Biochemist: What is the target?

Structural biologist: Ribosome-binding factor A from Fulvimarina manganoxydans, a protein that helps the small ribosomal subunit mature.

Biochemist: Here is the target sequence: MRDDMDRIETLIRSRIEEDFTNVPIVRVDVKPDTDEDGEDILWVRVIFDGQPADLDRRAVLKSIGRLRDVLEDIDVYDFPVISFASLADVHAASSA

And our starting 64-residue minibinder: MTFEELFKEIKEKNKDSKKFKKSLKRYMRPPEDAGIYEAKQFIVQAVLQGGEPEEIALKLWNLI

Here is the predicted structure of the unmutated complex.
Amino acid sequence: MRDDMDRIETLIRSRIEEDFTNVPIVRVDVKPDTDEDGEDILWVRVIFDGQPADLDRRAVLKSIGRLRDVLEDIDVYDFPVISFASLADVHAASSA
Amino acid sequence: MTFEELFKEIKEKNKDSKKFKKSLKRYMRPPEDAGIYEAKQFIVQAVLQGGEPEEIALKLWNLI
């Protein structure tokens, strides 16, 4: 278990908020996992308050590299795999 | 042209690329609760990280 998950989540959320200033970021969920080759990964789910069209497409495509950069500064080499889900979609699934 | 049609073309272009195959393996294992919108996002990122130009990844994103 990674004892620094709170630090990792805080760092990831902070970087995401810097890159996506046009939409409120509600929550960032980070889950450690291992890929088929045994390499460490982090599933990063970004929950935002808005519509898919509100996301800056170029910022989304650059987000992996940017997250890797900030994580490497704290000696975290897990590969971040990132997805974005709207708050409305998350609530709809939960309330059903 | 659909997302699925373009993705199929990109896969054929990259059928001999070890980098592309490794990228797909990593991104095509989403958590159980990922929706279709998230699944397509993973595919777009897999394509980009697999070596395709940003313009191709953006084209694929626009078809989600």
């Amino acid at each position: 278990m990674r004892d620094d998950m709170d630090r990792i989540e805080t760092l990831i959320r902070s970087r995401i908020e810097e890159d996506f200033t046009n939409v409120p970021i509600v929550r960032v969920d980070v889950k450690p996992d291992t890929d088929e080759d045994g390499e460490d990964i982090l599933w990063v789910r970004v929950i935002f308050d808005g519509q898919p069209a509100d996301l800056d497409r170029r910022a989304v495509l650059k987000s992996i590299g940017r997250l890797r950069d900030v994580l490497e500064d704290i000696d975290v080499y897990d590969f971040p795999v990132i997805s974005f889900a709207s708050l409305a979609d998350v609530h709809a699934a939960s309330s059903a | 042209m659909t997302f699925e049609e373009l993705f199929k073309e990109i896969k054929e272009k990259n059928k001999d690329s070890k980098k592309f195959k490794k990228s797909l393996k990593r991104y095509m294992r989403p958590p159980e609760d990922a929706g279709i919108y998230e699944a397509k996002q993973f595919i777009v990122q897999a394509v980009l990280q697999g070596g395709e130009p940003e313009e191709i990844a953006l084209k694929l994103w626009n078809l989600i």

Where is the site?

Structural biologist: It spans the target's strand residues Trp43, Arg45 and Phe79 to Ala85, a helix bearing Arg57 to Ile64, and an acidic stretch from Asp33 to Glu39. All structures and effects here are computed predictions, not measurements.

Biochemist: Is p.Asp33Glu, in a binder loop, neutral for binding?

Structural biologist: Yes, predicted neutral. The longer side chain loses the salt bridge to target Arg45, though the backbone hydrogen bond survives. We keep Asp33.

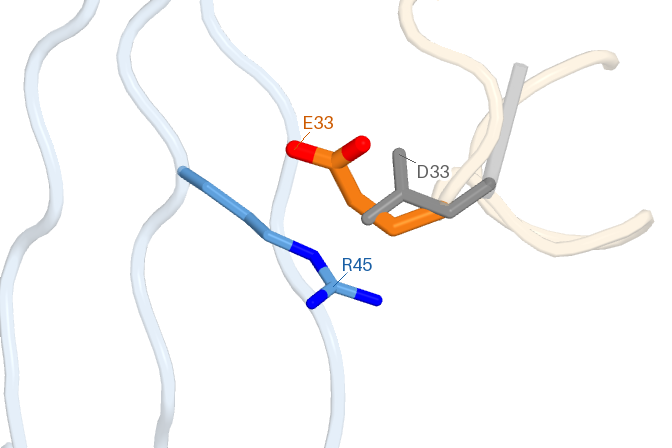
Binder p.Asp33Glu beside target Arg45, with the old side chain gray, the new one orange and target residues blue. The close-ups each come from a single predicted structure, whose polar contacts are dashed; a bond that most other predictions lack is treated as absent in the text.

Biochemist: Do p.Glu38Tyr and p.Trp61Glu together compromise recognition?

Structural biologist: Yes, severely in the prediction, which cannot place this variant reliably. Glu38, on binder helix 3, was bonded to target Arg45 and Ser83; Trp61, on helix 4, lay against target Arg57 and Val60. Losing either the charge pair or the ring could be responsible.

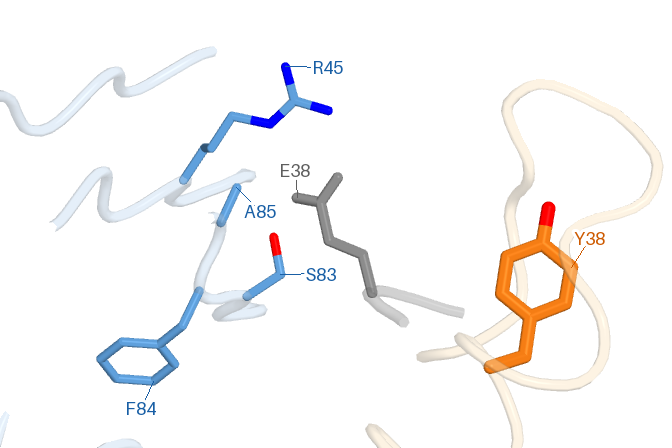
Binder p.Glu38Tyr laid onto the earlier pose, near target Arg45, Ser83 and Ala85.

Biochemist: Gain, loss or no change from p.Arg29Val with p.Gln41Val?

Structural biologist: Essentially no predicted change. The binder loop gives up its salt bridge to target Asp33, and helix 3 its hydrogen bond to the target Phe84 backbone. Both valines merely graze the target, so those bonds seem dispensable here.

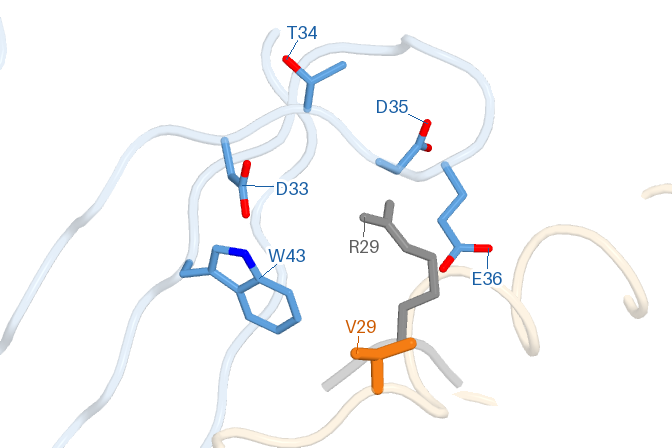
Binder p.Arg29Val near target Asp33, Thr34 and Trp43.

Biochemist: Is p.Lys25Arg with p.Tyr37Phe neutral?

Structural biologist: No, it is predicted to be beneficial, and becomes the best design so far. Arg25, on helix 2, preserves the salt bridge to target Asp37. On helix 3, Tyr37 touched target Pro52, whereas Phe37 also reaches Phe48 and Leu55. Shedding the hydroxyl plausibly suits that hydrophobic patch, though neither substitution is tested alone.

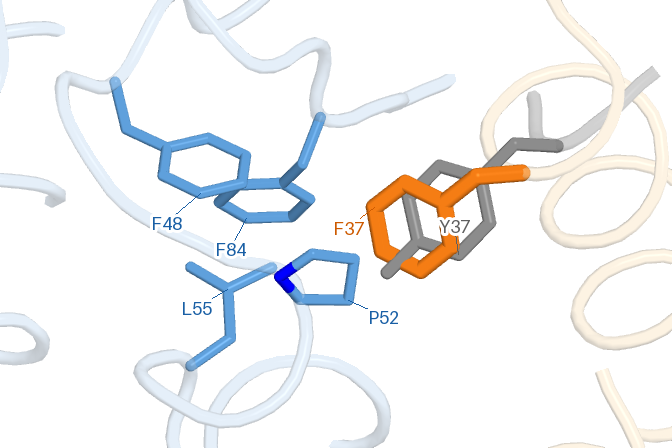
Binder p.Tyr37Phe with target Phe48, Pro52, Leu55 and Phe84.

Biochemist: Does p.Ala34Val compromise recognition?

Structural biologist: No, predicted recognition is about the same. This loop alanine only brushed target Arg45, and valine finds no lasting partner. Ala34 stays.

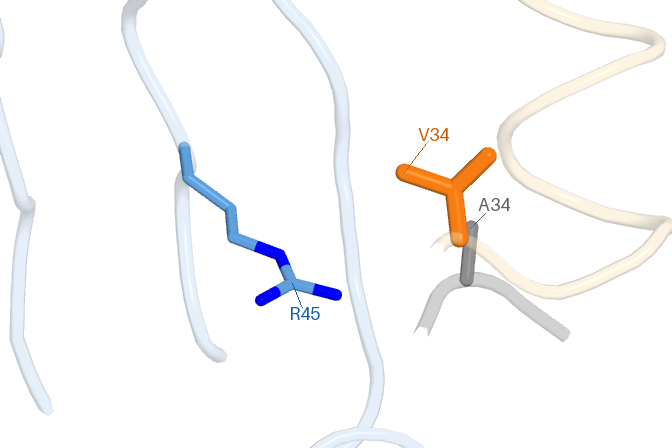
Binder p.Ala34Val near target Arg45.

Biochemist: Gain, loss or no change from p.Glu38Ser with p.Phe42Pro?

Structural biologist: A predicted loss. Serine drops the bonds to target Arg45 and Ser83, while proline abandons the phenylalanine's contacts with target Trp43 and Val81. Proline may also distort helix 3.

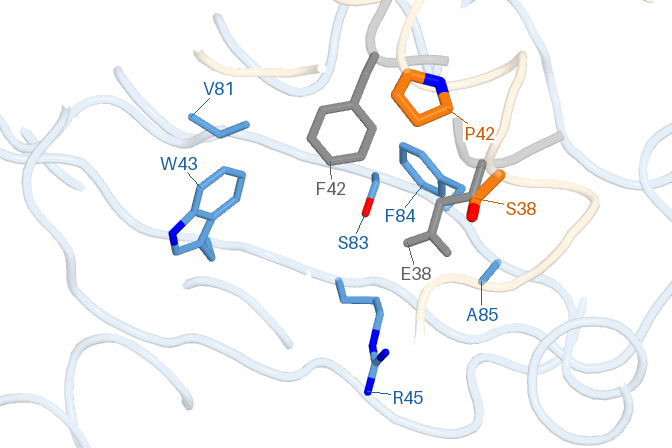
Binder p.Glu38Ser and p.Phe42Pro with target Trp43, Arg45, Val81 and Ser83.

Biochemist: Is p.Asp33Glu with p.Phe42Met neutral?

Structural biologist: Yes, as modelled, so neither is kept. Glu33 trades target Arg45 for Ala93, and Met42 retains only target Ser83. The ring at binder position 42 appears replaceable.

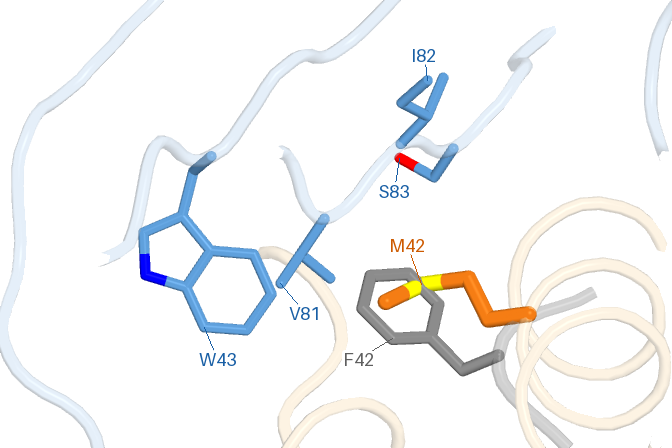
Binder p.Phe42Met with target Trp43, Val81, Ile82 and Ser83.

Biochemist: Do p.Glu38Asp and p.Leu58Ile compromise recognition?

Structural biologist: Yes, predicted recognition suffers. Asp38 still hydrogen-bonds to target Ser83 but loses Arg45, suggesting that reach matters as well as charge. Ile58, on helix 4, loses target Arg57, which could also contribute.

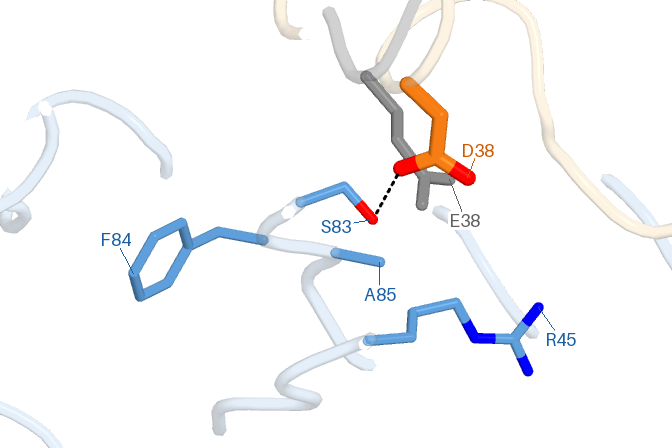
Binder p.Glu38Asp with target Arg45, Ser83 and Ala85.

Biochemist: Gain, loss or no change from p.Phe37Tyr with p.Glu38Asn?

Structural biologist: A computed loss. Neither new residue holds on to the target. The restored hydroxyl may disfavor the hydrophobic patch, and asparagine cannot form a salt bridge with target Arg45.

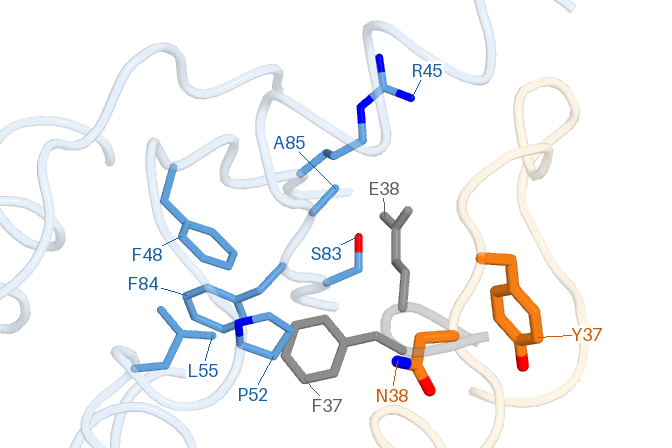
Binder p.Phe37Tyr and p.Glu38Asn with target Arg45, Phe48, Pro52, Leu55 and Ser83.

Biochemist: Is p.Glu38Asp with p.Gln41Leu neutral?

Structural biologist: No, it is predicted to be detrimental. Asp38 now has no stable partner, and Leu41 gives up target Phe84 to skim Val60. Every variant replacing binder Glu38 has fared worse, though always alongside another substitution.

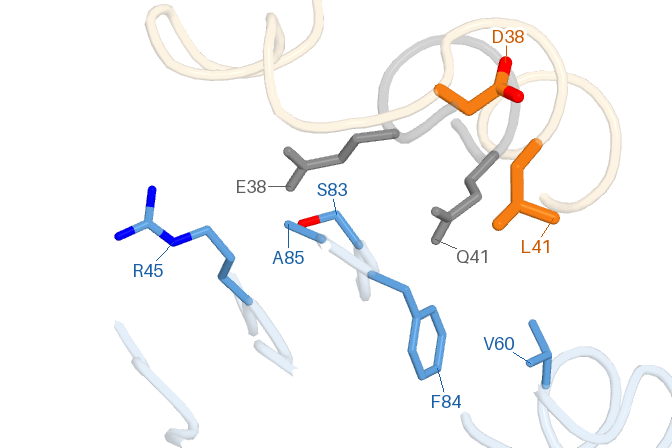
Binder p.Glu38Asp and p.Gln41Leu with target Arg45, Val60, Ser83 and Phe84.

Biochemist: Do p.Gln41Leu and p.Gln45Leu compromise recognition?

Structural biologist: No, predicted recognition is unaffected. Both helix 3 glutamines surrender hydrogen bonds to the target backbone. Leu41 meets target Val60 and Phe84, and Leu45 nestles against Val60, Leu61 and Ile82, perhaps compensating. The pair is not carried forward.

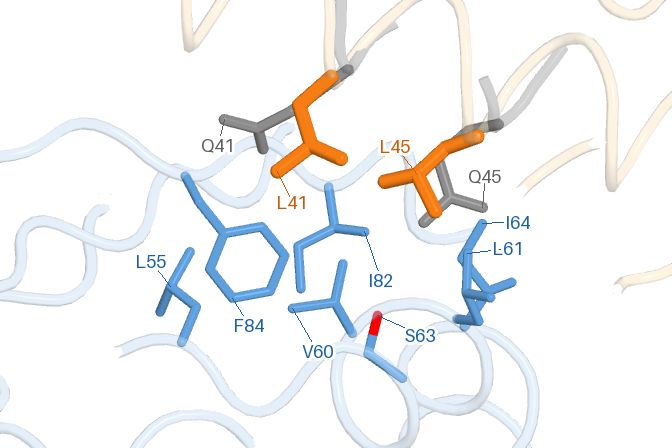
Binder p.Gln41Leu and p.Gln45Leu with target Val60, Leu61, Ile82 and Phe84.

Biochemist: Gain, loss or no change from p.Trp61Tyr?

Structural biologist: A predicted gain, making this the best design so far. Tyrosine keeps target Arg57 and Val60 but loses Leu55. The smaller ring may fit more comfortably, but the contacts do not explain the improvement.

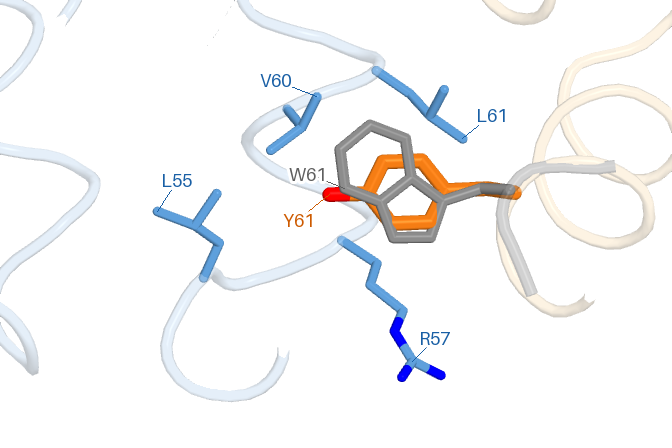
Binder p.Trp61Tyr with target Leu55, Arg57, Val60 and Leu61.

Biochemist: Is p.Lys40Leu neutral?

Structural biologist: No, it is predicted to be strongly detrimental, with no trustworthy bound arrangement. Lys40, on helix 3, had no persistent target contact, so the interface offers no explanation. It may support the binder's own fold.

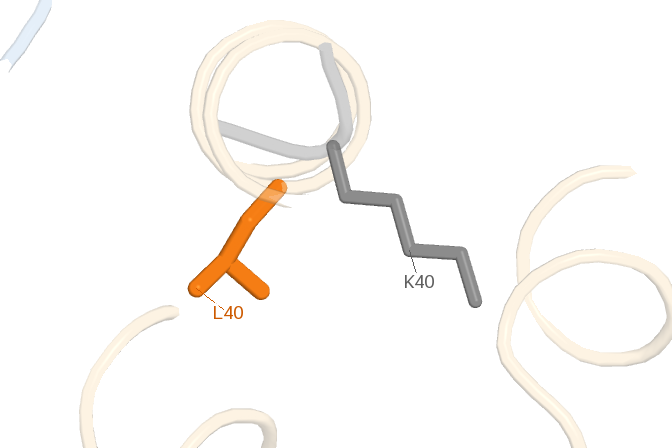
Binder p.Lys40Leu laid onto the earlier pose, with no target residue close enough to draw.

Biochemist: Do p.Lys11Ala and p.Gln49Ala compromise recognition?

Structural biologist: Yes, according to the prediction. Shortening Gln49, on helix 3, removes contacts with target Ile64 and Phe79. Position 11, on helix 1, engages the target neither before nor after. This variant cannot separate their effects.

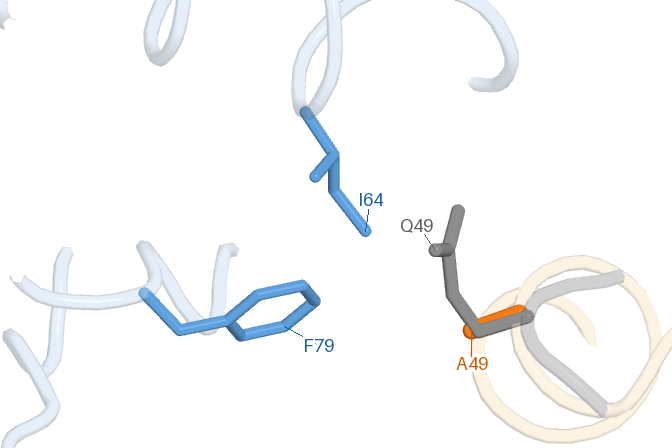
Binder p.Gln49Ala with target Ile64 and Phe79.

Biochemist: Gain, loss or no change from p.Leu48Lys?

Structural biologist: A large predicted loss, leaving the binder's placement uncertain. Leu48, on helix 3, rested against target Leu61, and a charge is probably poorly tolerated on that nonpolar surface.

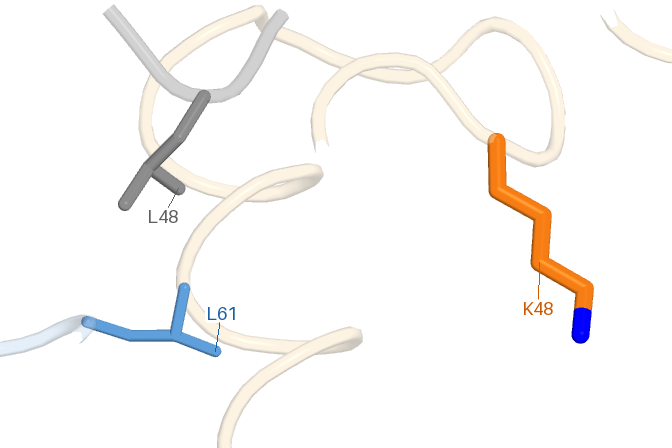
Binder p.Leu48Lys laid onto the earlier pose, beside target Leu61.

Biochemist: Is p.Phe42Arg with p.Gln45Leu neutral?

Structural biologist: No, it is predicted to be beneficial and becomes the best design so far. Arg42 exchanges contacts with target Trp43 and Val81 for a hydrogen bond to Ser83. Leu45 swaps a hydrogen bond to the target Val60 backbone for hydrophobic contact with Val60, Leu61, Ile64 and Ile82. Leu45 was also in a neutral pair, so neither earns sole credit.

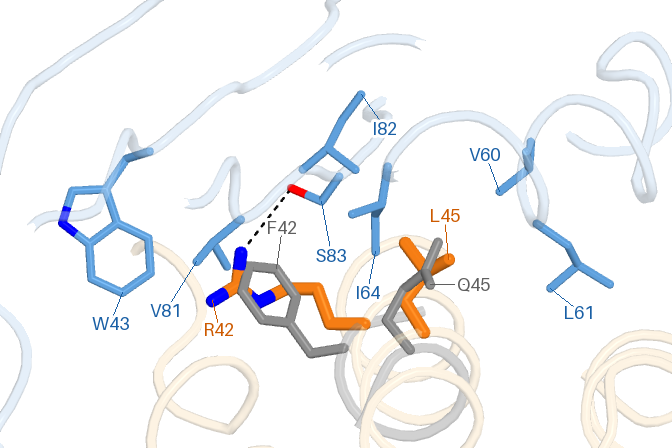
Binder p.Phe42Arg and p.Gln45Leu with target Trp43, Val60, Leu61, Ile64, Ile82 and Ser83.

Biochemist: Does p.Gln49Ala alone compromise recognition?

Structural biologist: No, predicted recognition improves, and we keep it. Alanine only grazes target Ile64 and Phe79, so contacts do not explain the gain. The earlier loss might reflect p.Lys11Ala, or the different surroundings before binder Leu45 covered target Ile64.

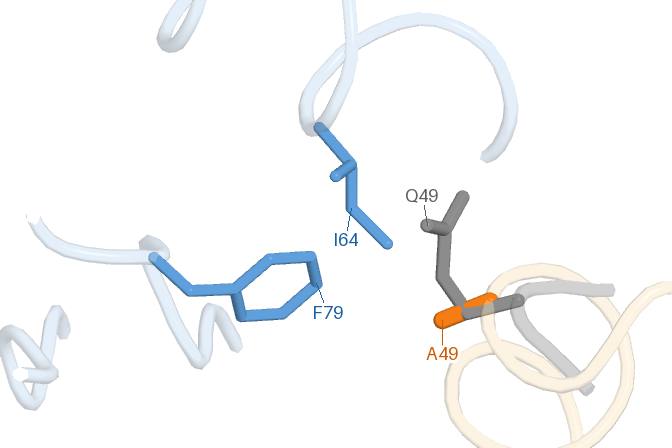
Binder p.Gln49Ala with target Ile64 and Phe79.

Biochemist: Which design is best overall?

Structural biologist: That last variant, carrying p.Lys25Arg, p.Tyr37Phe, p.Phe42Arg, p.Gln45Leu, p.Gln49Ala and p.Trp61Tyr. It is predicted to be far better than the start, with a confidently modelled interface.

Its sequence is: MTFEELFKEIKEKNKDSKKFKKSLRRYMRPPEDAGIFEAKQRIVLAVLAGGEPEEIALKLYNLI

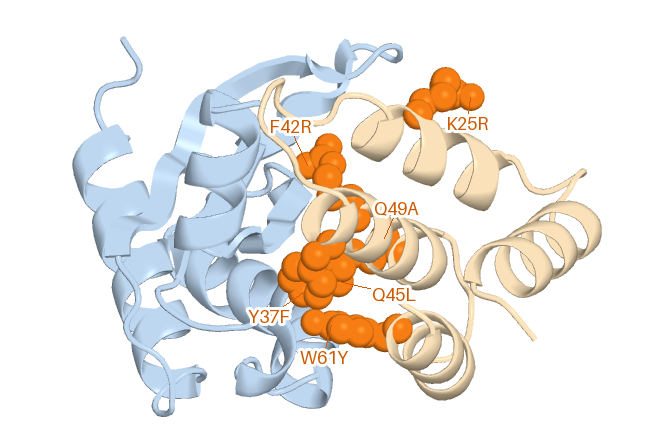
The final complex, with the target pale blue, the binder pale orange and side chains differing from the start as orange spheres.

Biochemist: So what does this target want from a binder?

Structural biologist: The predictions favor hydrophobic side chains flanked by polar anchors. Binder Phe37 covers target Pro52 and Leu55, Leu45 and Leu48 meet the target helix around Leu61, and Tyr61 lies against target Arg57 and Val60. Binder Glu38 supplies an acid long enough to reach target Arg45, with Arg42 alongside bonding to target Ser83. Basic residues on helix 2 complement the target's acidic stretch, and in this setting a small residue suits position 49.

The predictions argue against lysine at binder position 48 and leucine at 40. Less certainly, since these came in pairs, they disfavor replacing Glu38, proline at 42 and glutamate at 61.